# Mutating a minibinder against a PIN domain-containing protein

The target is a PIN domain-containing protein from Streptomycetaceae.

Target sequence: MQRITTAYQDLRHPRRSFARTIARTGPYRDLVGELGSLAELVDDTDIDCDVCFSYLLEAAVPVLVRISMVGPYAVLARAGQDGRIELITGDRDCRSDLERSALHVLLRHQVMVLSADQLEHPVALDLPEIDRPTVHHALFSPEDGIRPW

Starting binder sequence: MKTLFELVKEAVEKGKEYGAPPILVINRIKMIIKESGNEEAMEFFERQKDELKRLLKQGRYDEAIEILKELENM

In silico complex, binder last:
Amino acid sequence: MQRITTAYQDLRHPRRSFARTIARTGPYRDLVGELGSLAELVDDTDIDCDVCFSYLLEAAVPVLVRISMVGPYAVLARAGQDGRIELITGDRDCRSDLERSALHVLLRHQVMVLSADQLEHPVALDLPEIDRPTVHHALFSPEDGIRPW
Amino acid sequence: MKTLFELVKEAVEKGKEYGAPPILVINRIKMIIKESGNEEAMEFFERQKDELKRLLKQGRYDEAIEILKELENM
């Protein structure tokens, strides 16, 4: 909660202006460079809707990486041919060297990879279109988030 | 035997069904076209990919499919 309060300032009237400032700062430039050395990296960041950096690592089984602008938290997931996603939260979840390497890049940069239970945890953030705001809404997608699962 | 358009249309329809992140649908379309070896189709995709992603983000799947229908002419 404290990182959410620091970023949004007013939990009853949350403002996302911090996202553009954080994006200009480039706090994960080195991390992203390491991810780009693993595979072709596509920047999917949506500064208008989200409060996270979003990247796709192209491969036979693509890897989605999202890094919060609120704090050092990430979502790491693999994608199937039909667009279903599965979370990767530890080494035992990894099915490829790409997935394992992406996980280790995040961990080396001291970014915490969140589980489904952590992402679904409720938060006290008043989002106008969200009836029951969660950690996922607050850290990544406050308007209409991609479900990581 | 499915045509290139039929394959990418299916990718969009499955993305809609599962609520897939638009970037994953776009990536799947790219891979389908890449595997086909159709250079004209790839150039077309590269020109349209930003608009396709915008439409998918807005839930305008039928409009995205209509753009992709041009693949039938390639």

Every structure and binding effect here is predicted by computer rather than measured.

## Ile23→Thr

Ile23→Thr, in the binder's second helix: good idea or bad idea for binding? Bad idea; predicted binding drops sharply. Ile23 rests against target Asp44 and Leu56, whereas the threonine candidate finds no reliable placement. A smaller, more polar side chain probably covers Leu56 poorly. The starting sequence remains the working design.

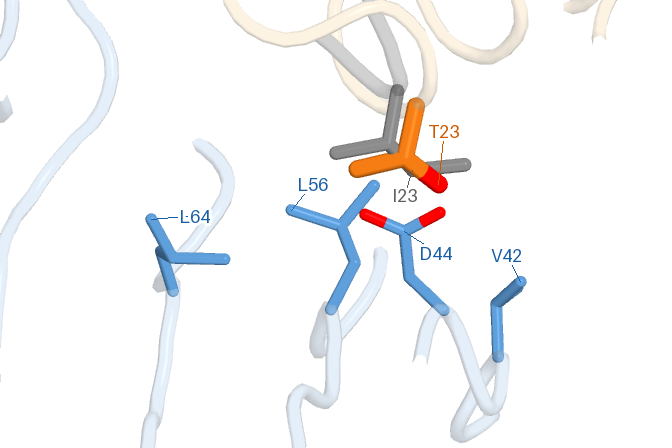
Ile23→Thr, with the old side chain gray, the new one orange, and target Val42, Asp44, Leu56 and Leu64 blue. Throughout, dashed lines are the polar contacts of just the one model drawn; the text counts only contacts that most of the models share.

## Asn27→Phe

Can anyone tell me whether Asn27→Phe, a turn along that helix, improves affinity? Yes, predicted affinity improves. Asparagine meets only target Leu56, while phenylalanine also reaches Glu58 and Pro62. Its broad ring plausibly suits the nonpolar surfaces of leucine and proline. Phe27 joins the working design.

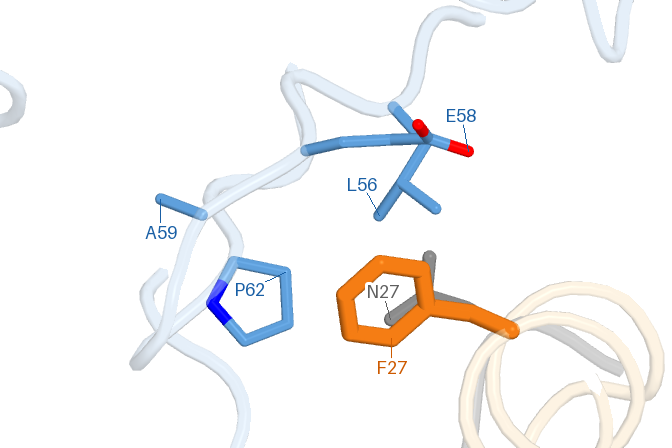
Asn27→Phe beside target Leu56, Glu58 and Pro62.

## Leu24→Ile/Lys57→Glu

Is Leu24→Ile/Lys57→Glu a gain-of-affinity pair? No, computed affinity is about unchanged. In helix 2, Ile24 keeps target Leu64 and Ala79 and trades Ile85 for Pro62. In helix 3, Glu57 gives up a salt bridge to target Asp46 and brings negative charge near Asp44. Neither mutation is kept.

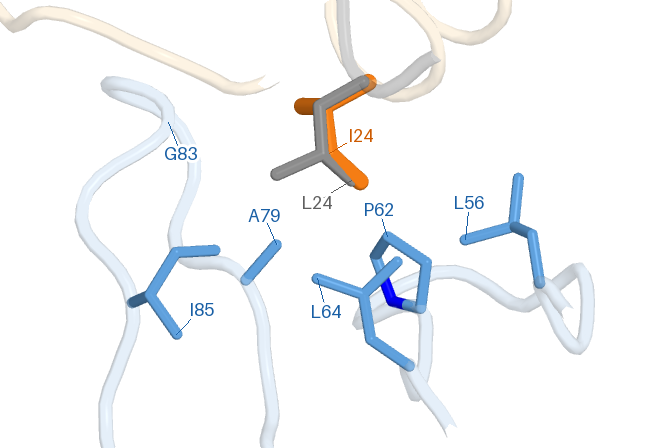
Leu24→Ile among target Pro62, Leu64, Ala79 and Ile85.

## Arg28→Leu/Lys30→Thr

Is binding worse or better with Arg28→Leu/Lys30→Thr, both in helix 2? Far worse, in the prediction. Leu28 touches target Gln81 as arginine does, but Thr30 loses the salt bridge to target Glu58. A new bridge from binder Lys57 to target Asp50 does not compensate. Either mutation could be responsible.

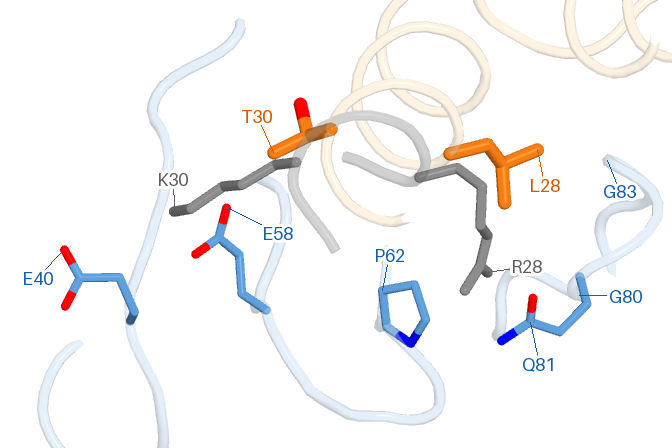
Arg28→Leu/Lys30→Thr near target Glu58 and Gln81.

## Lys57→Glu

Lys57→Glu alone: good idea or bad? Bad; modelled binding drops. The bridge to target Asp46 again gives way to like charges near Asp44. That probably outweighs new hydrogen bonds from binder Tyr18 to target Arg84 and from binder Arg28 to the target's Gln81 backbone. Ile24 may have offset this cost in the earlier pair.

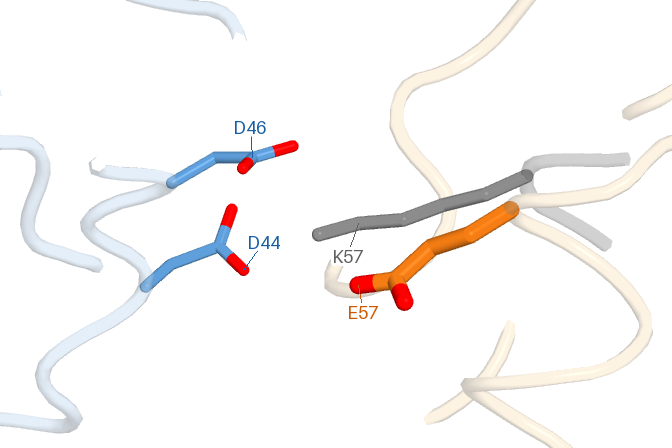
Lys57→Glu beside target Asp44 and Asp46.

## Pro21→Ser/Leu24→Asn

Could you tell me whether Pro21→Ser/Leu24→Asn improves affinity? No, predicted affinity falls steeply. Binder Pro21, in the loop before helix 2, lies against target Ile85, and Leu24 against target Leu64, Ala79 and Ile85. The candidate has no dependable bound arrangement, suggesting that two polar replacements suit this greasy patch poorly.

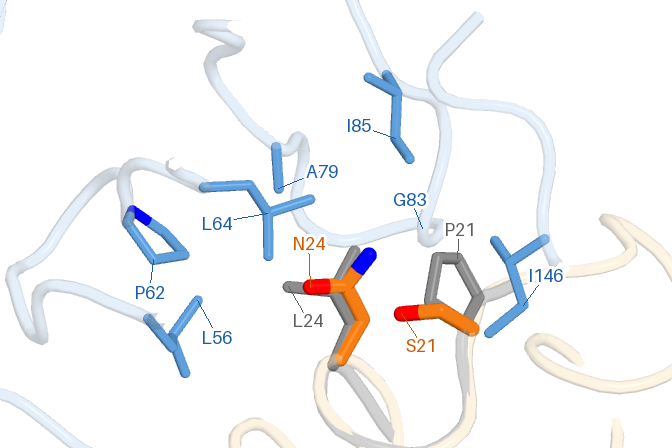
Pro21→Ser/Leu24→Asn laid onto the earlier design's pose, near target Leu64, Ala79 and Ile85.

## Ile23→Lys/Arg28→Asn

Does Ile23→Lys/Arg28→Asn bring a gain in affinity? No, it greatly reduces expected affinity. In the working design, Ile23 meets target Asp44 and Leu56, and Arg28 meets target Gln81; this candidate cannot be placed with confidence. Burying a charge against Leu56 may be costly, though the two effects cannot be separated.

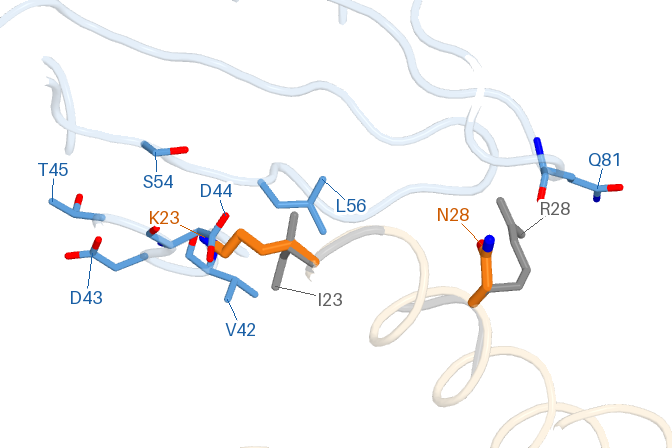
Ile23→Lys/Arg28→Asn superimposed on the earlier design's pose, with target Asp44, Leu56 and Gln81.

## Phe27→Glu/Arg28→Ile

Is binding worse or better with Phe27→Glu/Arg28→Ile? Worse, as modelled. Glu27 still touches target Leu56 and Pro62, but puts an acid beside Glu58, which the ring had rested against. Ile28 retains target Gln81. Repulsion is a plausible cause, although losing arginine may contribute.

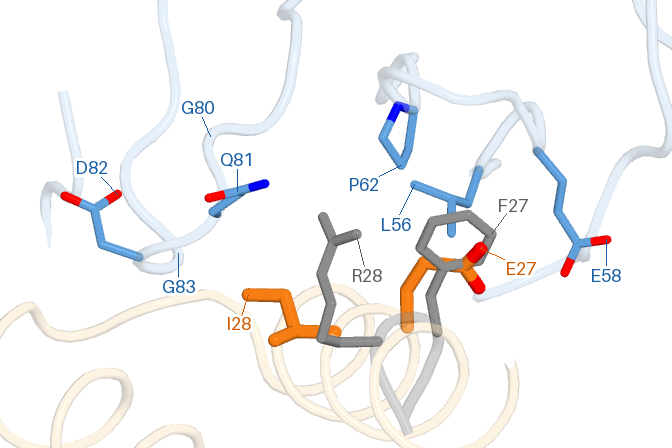
Phe27→Glu/Arg28→Ile near target Leu56, Glu58, Pro62 and Gln81.

## Pro21→Lys/Phe27→Ile

What about Pro21→Lys/Phe27→Ile, good idea or bad? Bad; predicted binding plunges. Lys21 leaves target Ile85, bridges to Asp44 and touches Trp149, but approaches positively charged Arg66. Ile27 keeps the ring's partners. The binder shifts, and its Tyr18, Ala20 and Arg28 lose target Arg84, Gly83 and Gln81, respectively. The new contacts apparently cannot repay that disruption.

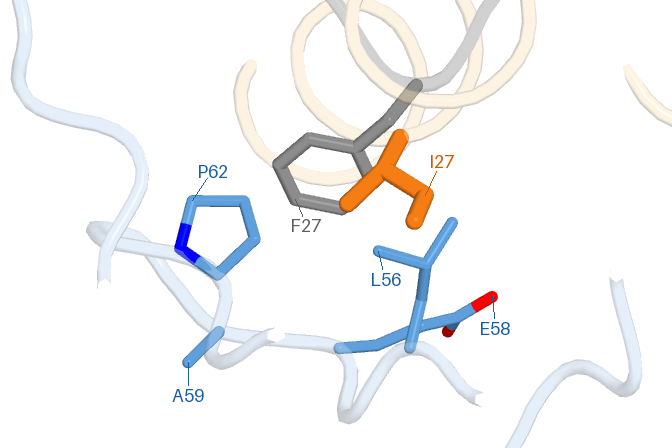
Phe27→Ile beside target Leu56, Glu58 and Pro62.

## Ile23→Val/Phe27→Asn

Would you say Ile23→Val/Phe27→Asn improves affinity? No, computed affinity drops. Val23 retains target Asp44 and Leu56, while Asn27 keeps Leu56 but loses Glu58 and Pro62. Undoing the earlier gain at position 27 could explain this, leaving valine's own effect unknown.

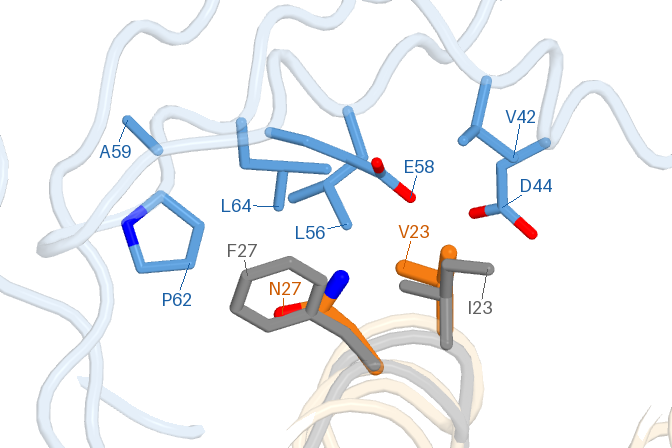
Ile23→Val/Phe27→Asn with target Asp44, Leu56, Glu58 and Pro62.

## Phe27→Leu

Is Phe27→Leu a gain-of-affinity mutation? No, it sharply reduces predicted affinity. Leucine meets the same target residues, Leu56, Glu58 and Pro62, though binder Arg28 loses target Gln81. These contacts hardly explain so large a fall. Perhaps the ring's flat shape matters beyond being hydrophobic.

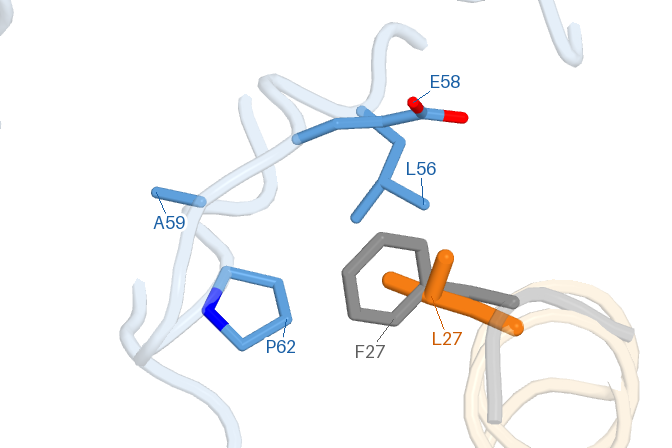
Phe27→Leu against target Leu56, Glu58 and Pro62.

## Gly19→Arg/Leu24→Val

Is binding worse or better with Gly19→Arg/Leu24→Val? Better, by prediction. In the binder's loop, Gly19 has no stable partner and Arg19 only grazes target Ile146. Val24 keeps target Ala79 while releasing Leu64 and Ile85, and binder Arg28 gains a hydrogen bond to the Ala79 backbone. A shorter side chain might let the helix settle closer, but this pair cannot assign credit. Both mutations enter the working design.

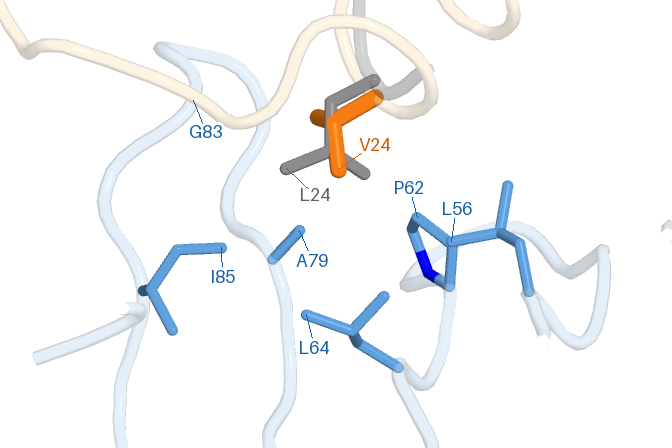
Leu24→Val among target Leu64, Ala79 and Ile85.

## Pro22→Ser/Phe27→Tyr

Pro22→Ser/Phe27→Tyr: good or bad for binding? Bad; expected binding drops. At the start of helix 2, Ser22 loses proline's contact with target Ile146. Tyr27 keeps the ring's partners and adds a hydrogen bond to the target's Ala59 backbone, while binder Arg28 loses its bond to target Ala79. The losses seem to outweigh the addition.

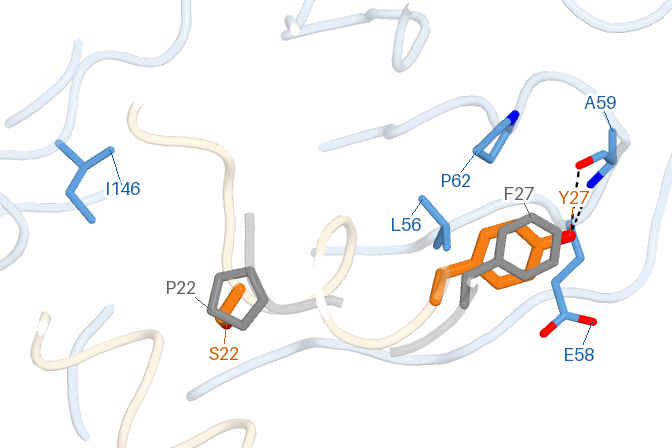
Pro22→Ser/Phe27→Tyr with target Leu56, Ala59, Pro62 and Ile146.

## Lys14→Leu/Phe27→Asn

Who can tell me whether Lys14→Leu/Phe27→Asn improves affinity? It does not; modelled affinity falls. In helix 1, Leu14 touches target Asp82 as lysine does. Asn27 loses target Glu58, and binder Arg28 loses its backbone bonds to target Ala79 and Gly80. The ring may help position its neighbour, although Leu14 could also matter.

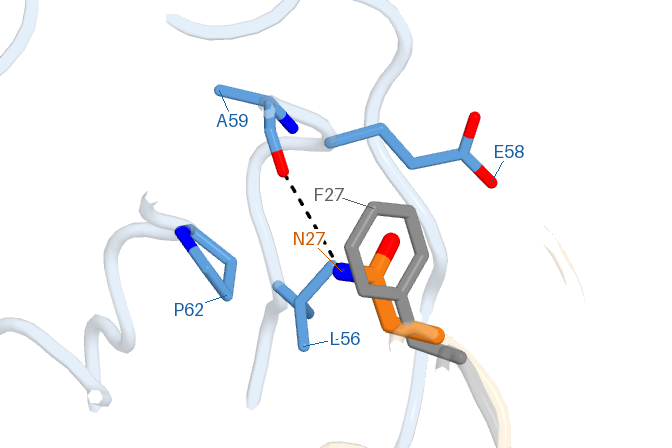
Phe27→Asn beside target Leu56, Glu58 and Pro62.

## Ala20→Glu/Pro21→Thr

Is the loop pair Ala20→Glu/Pro21→Thr a gain for affinity? No, it lowers predicted affinity. Glu20 stays against target Gly83, but Thr21 merely brushes Ile85 and Ile146, where proline sat against Ile85. Binder Tyr18 loses target Arg84, and binder Arg28 loses target Ala79 and Gln81. Proline's rigidity may help align this region.

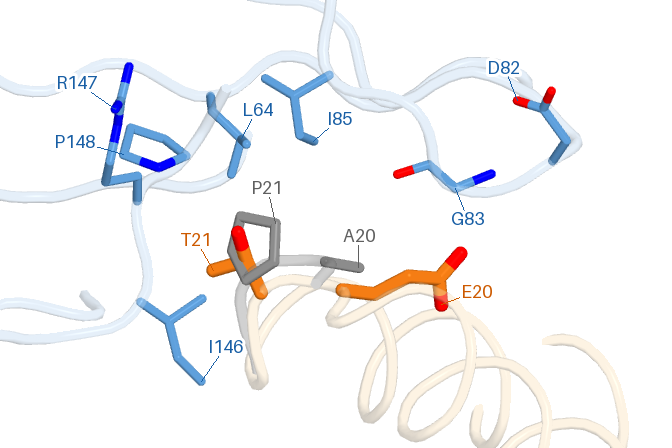
Ala20→Glu/Pro21→Thr near target Gly83, Ile85 and Ile146.

## Ile23→Thr

Is binding worse or better with Ile23→Thr in the current working design? Worse, as computed. This time the candidate stays docked, with threonine touching target Asp44 and Leu56 just as isoleucine does. Unchanged partners cannot explain the drop, but reduced nonpolar bulk would fit both threonine results.

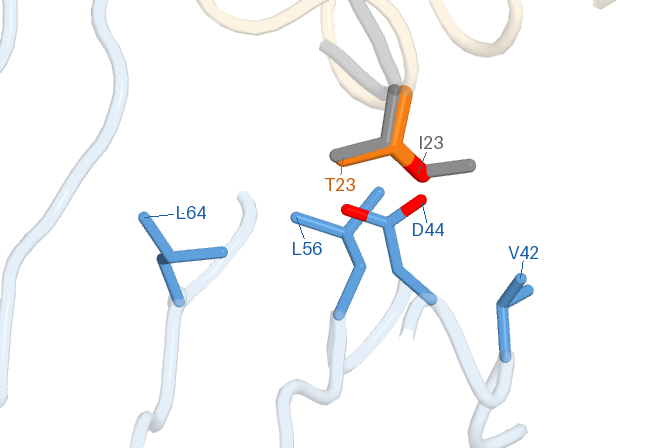
Ile23→Thr among target Val42, Asp44, Leu56 and Leu64.

## Arg19→Gly/Ala64→Val

Arg19→Gly/Ala64→Val: good idea or bad? Neither, really; predicted binding holds about steady. Position 19 only skims the target either way, and position 64, in helix 4, makes no lasting contact. Unless these mutations cancel, Val24 probably accounts for the earlier gain. The working design keeps Arg19 and Ala64.

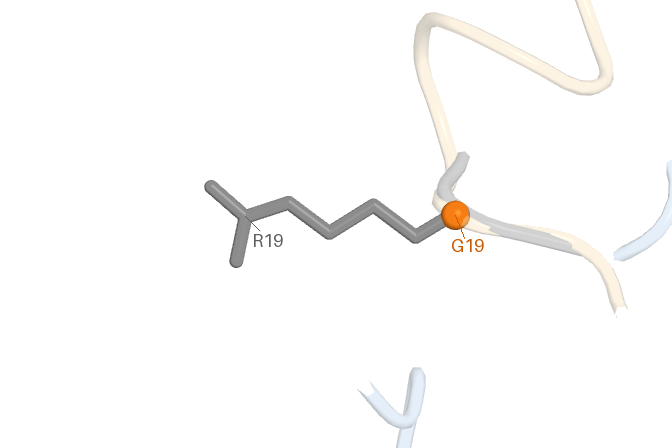
Arg19→Gly, with no target residue close enough to draw.

## Ile23→Lys/Arg28→Ala

Can you tell me whether Ile23→Lys/Arg28→Ala improves affinity? No, expected affinity drops heavily, and no convincing complex emerges. Lysine replaces the nonpolar contact with target Leu56 and Asp44. Alanine cannot reproduce Arg28's hydrogen bonds to the target backbone at Ala60, Ala79 and Gly80. Either change could unseat the binder.

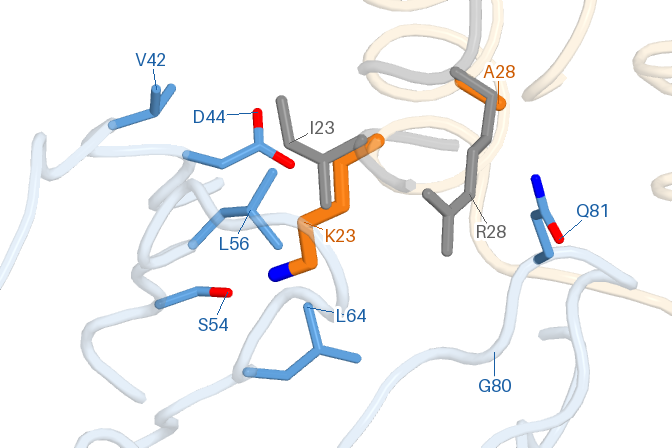
Ile23→Lys/Arg28→Ala with target Asp44, Leu56, Gly80 and Gln81.

## Tyr18→Gly/Ile23→Leu

Is Tyr18→Gly/Ile23→Leu a gain-of-affinity pair? No, it greatly reduces predicted affinity. Tyr18, in helix 1, lies against target Asp82 and Arg84, whereas glycine scarcely reaches Gly83. Leu23 keeps target Asp44 and Leu56 and adds Val42. Losing the aromatic ring is a likely cost, though leucine's effect is not isolated.

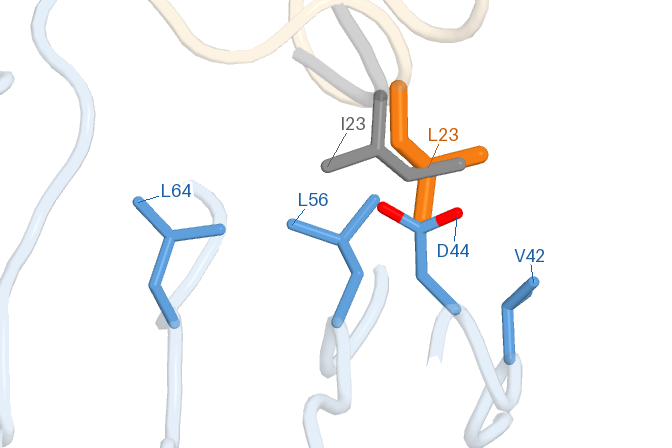
Ile23→Leu beside target Val42, Asp44 and Leu56.

## Gly19→Arg/Leu24→Val/Asn27→Phe

The best design carries Gly19→Arg/Leu24→Val/Asn27→Phe. Its interface is confidently modelled, and it is predicted to bind far better than the start.

Final binder sequence: MKTLFELVKEAVEKGKEYRAPPIVVIFRIKMIIKESGNEEAMEFFERQKDELKRLLKQGRYDEAIEILKELENM

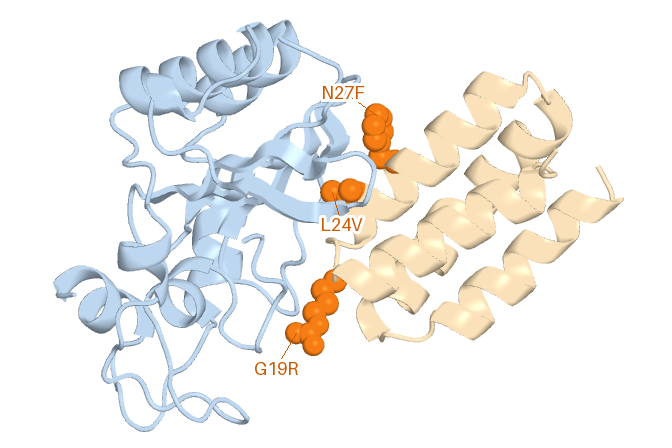
The final complex, with the target pale blue, the binder pale orange and side chains that differ from the start as orange spheres.

So what does this target want from a binder? Along helix 2, the predictions favor isoleucine at 23 against target Asp44 and Leu56, phenylalanine at 27 across target Leu56, Glu58 and Pro62, and probably a compact nonpolar valine at 24 against target Ala79. Paired mutations also suggest keeping the binder's Arg28 for hydrogen bonds to the target backbone, Tyr18 against target Asp82 and Arg84, and prolines at 21 and 22 against target Ile85 and Ile146.

Around that core, the predictions favor positive charge: binder Lys30, Lys53 and Lys57 pair with target Glu58, Asp44 and Asp46, respectively, though only Lys57 is tested alone. They disfavor acids facing those acids, polar replacements at positions 21 to 24, and non-aromatic substitutes for Phe27, even those that touch the same target residues.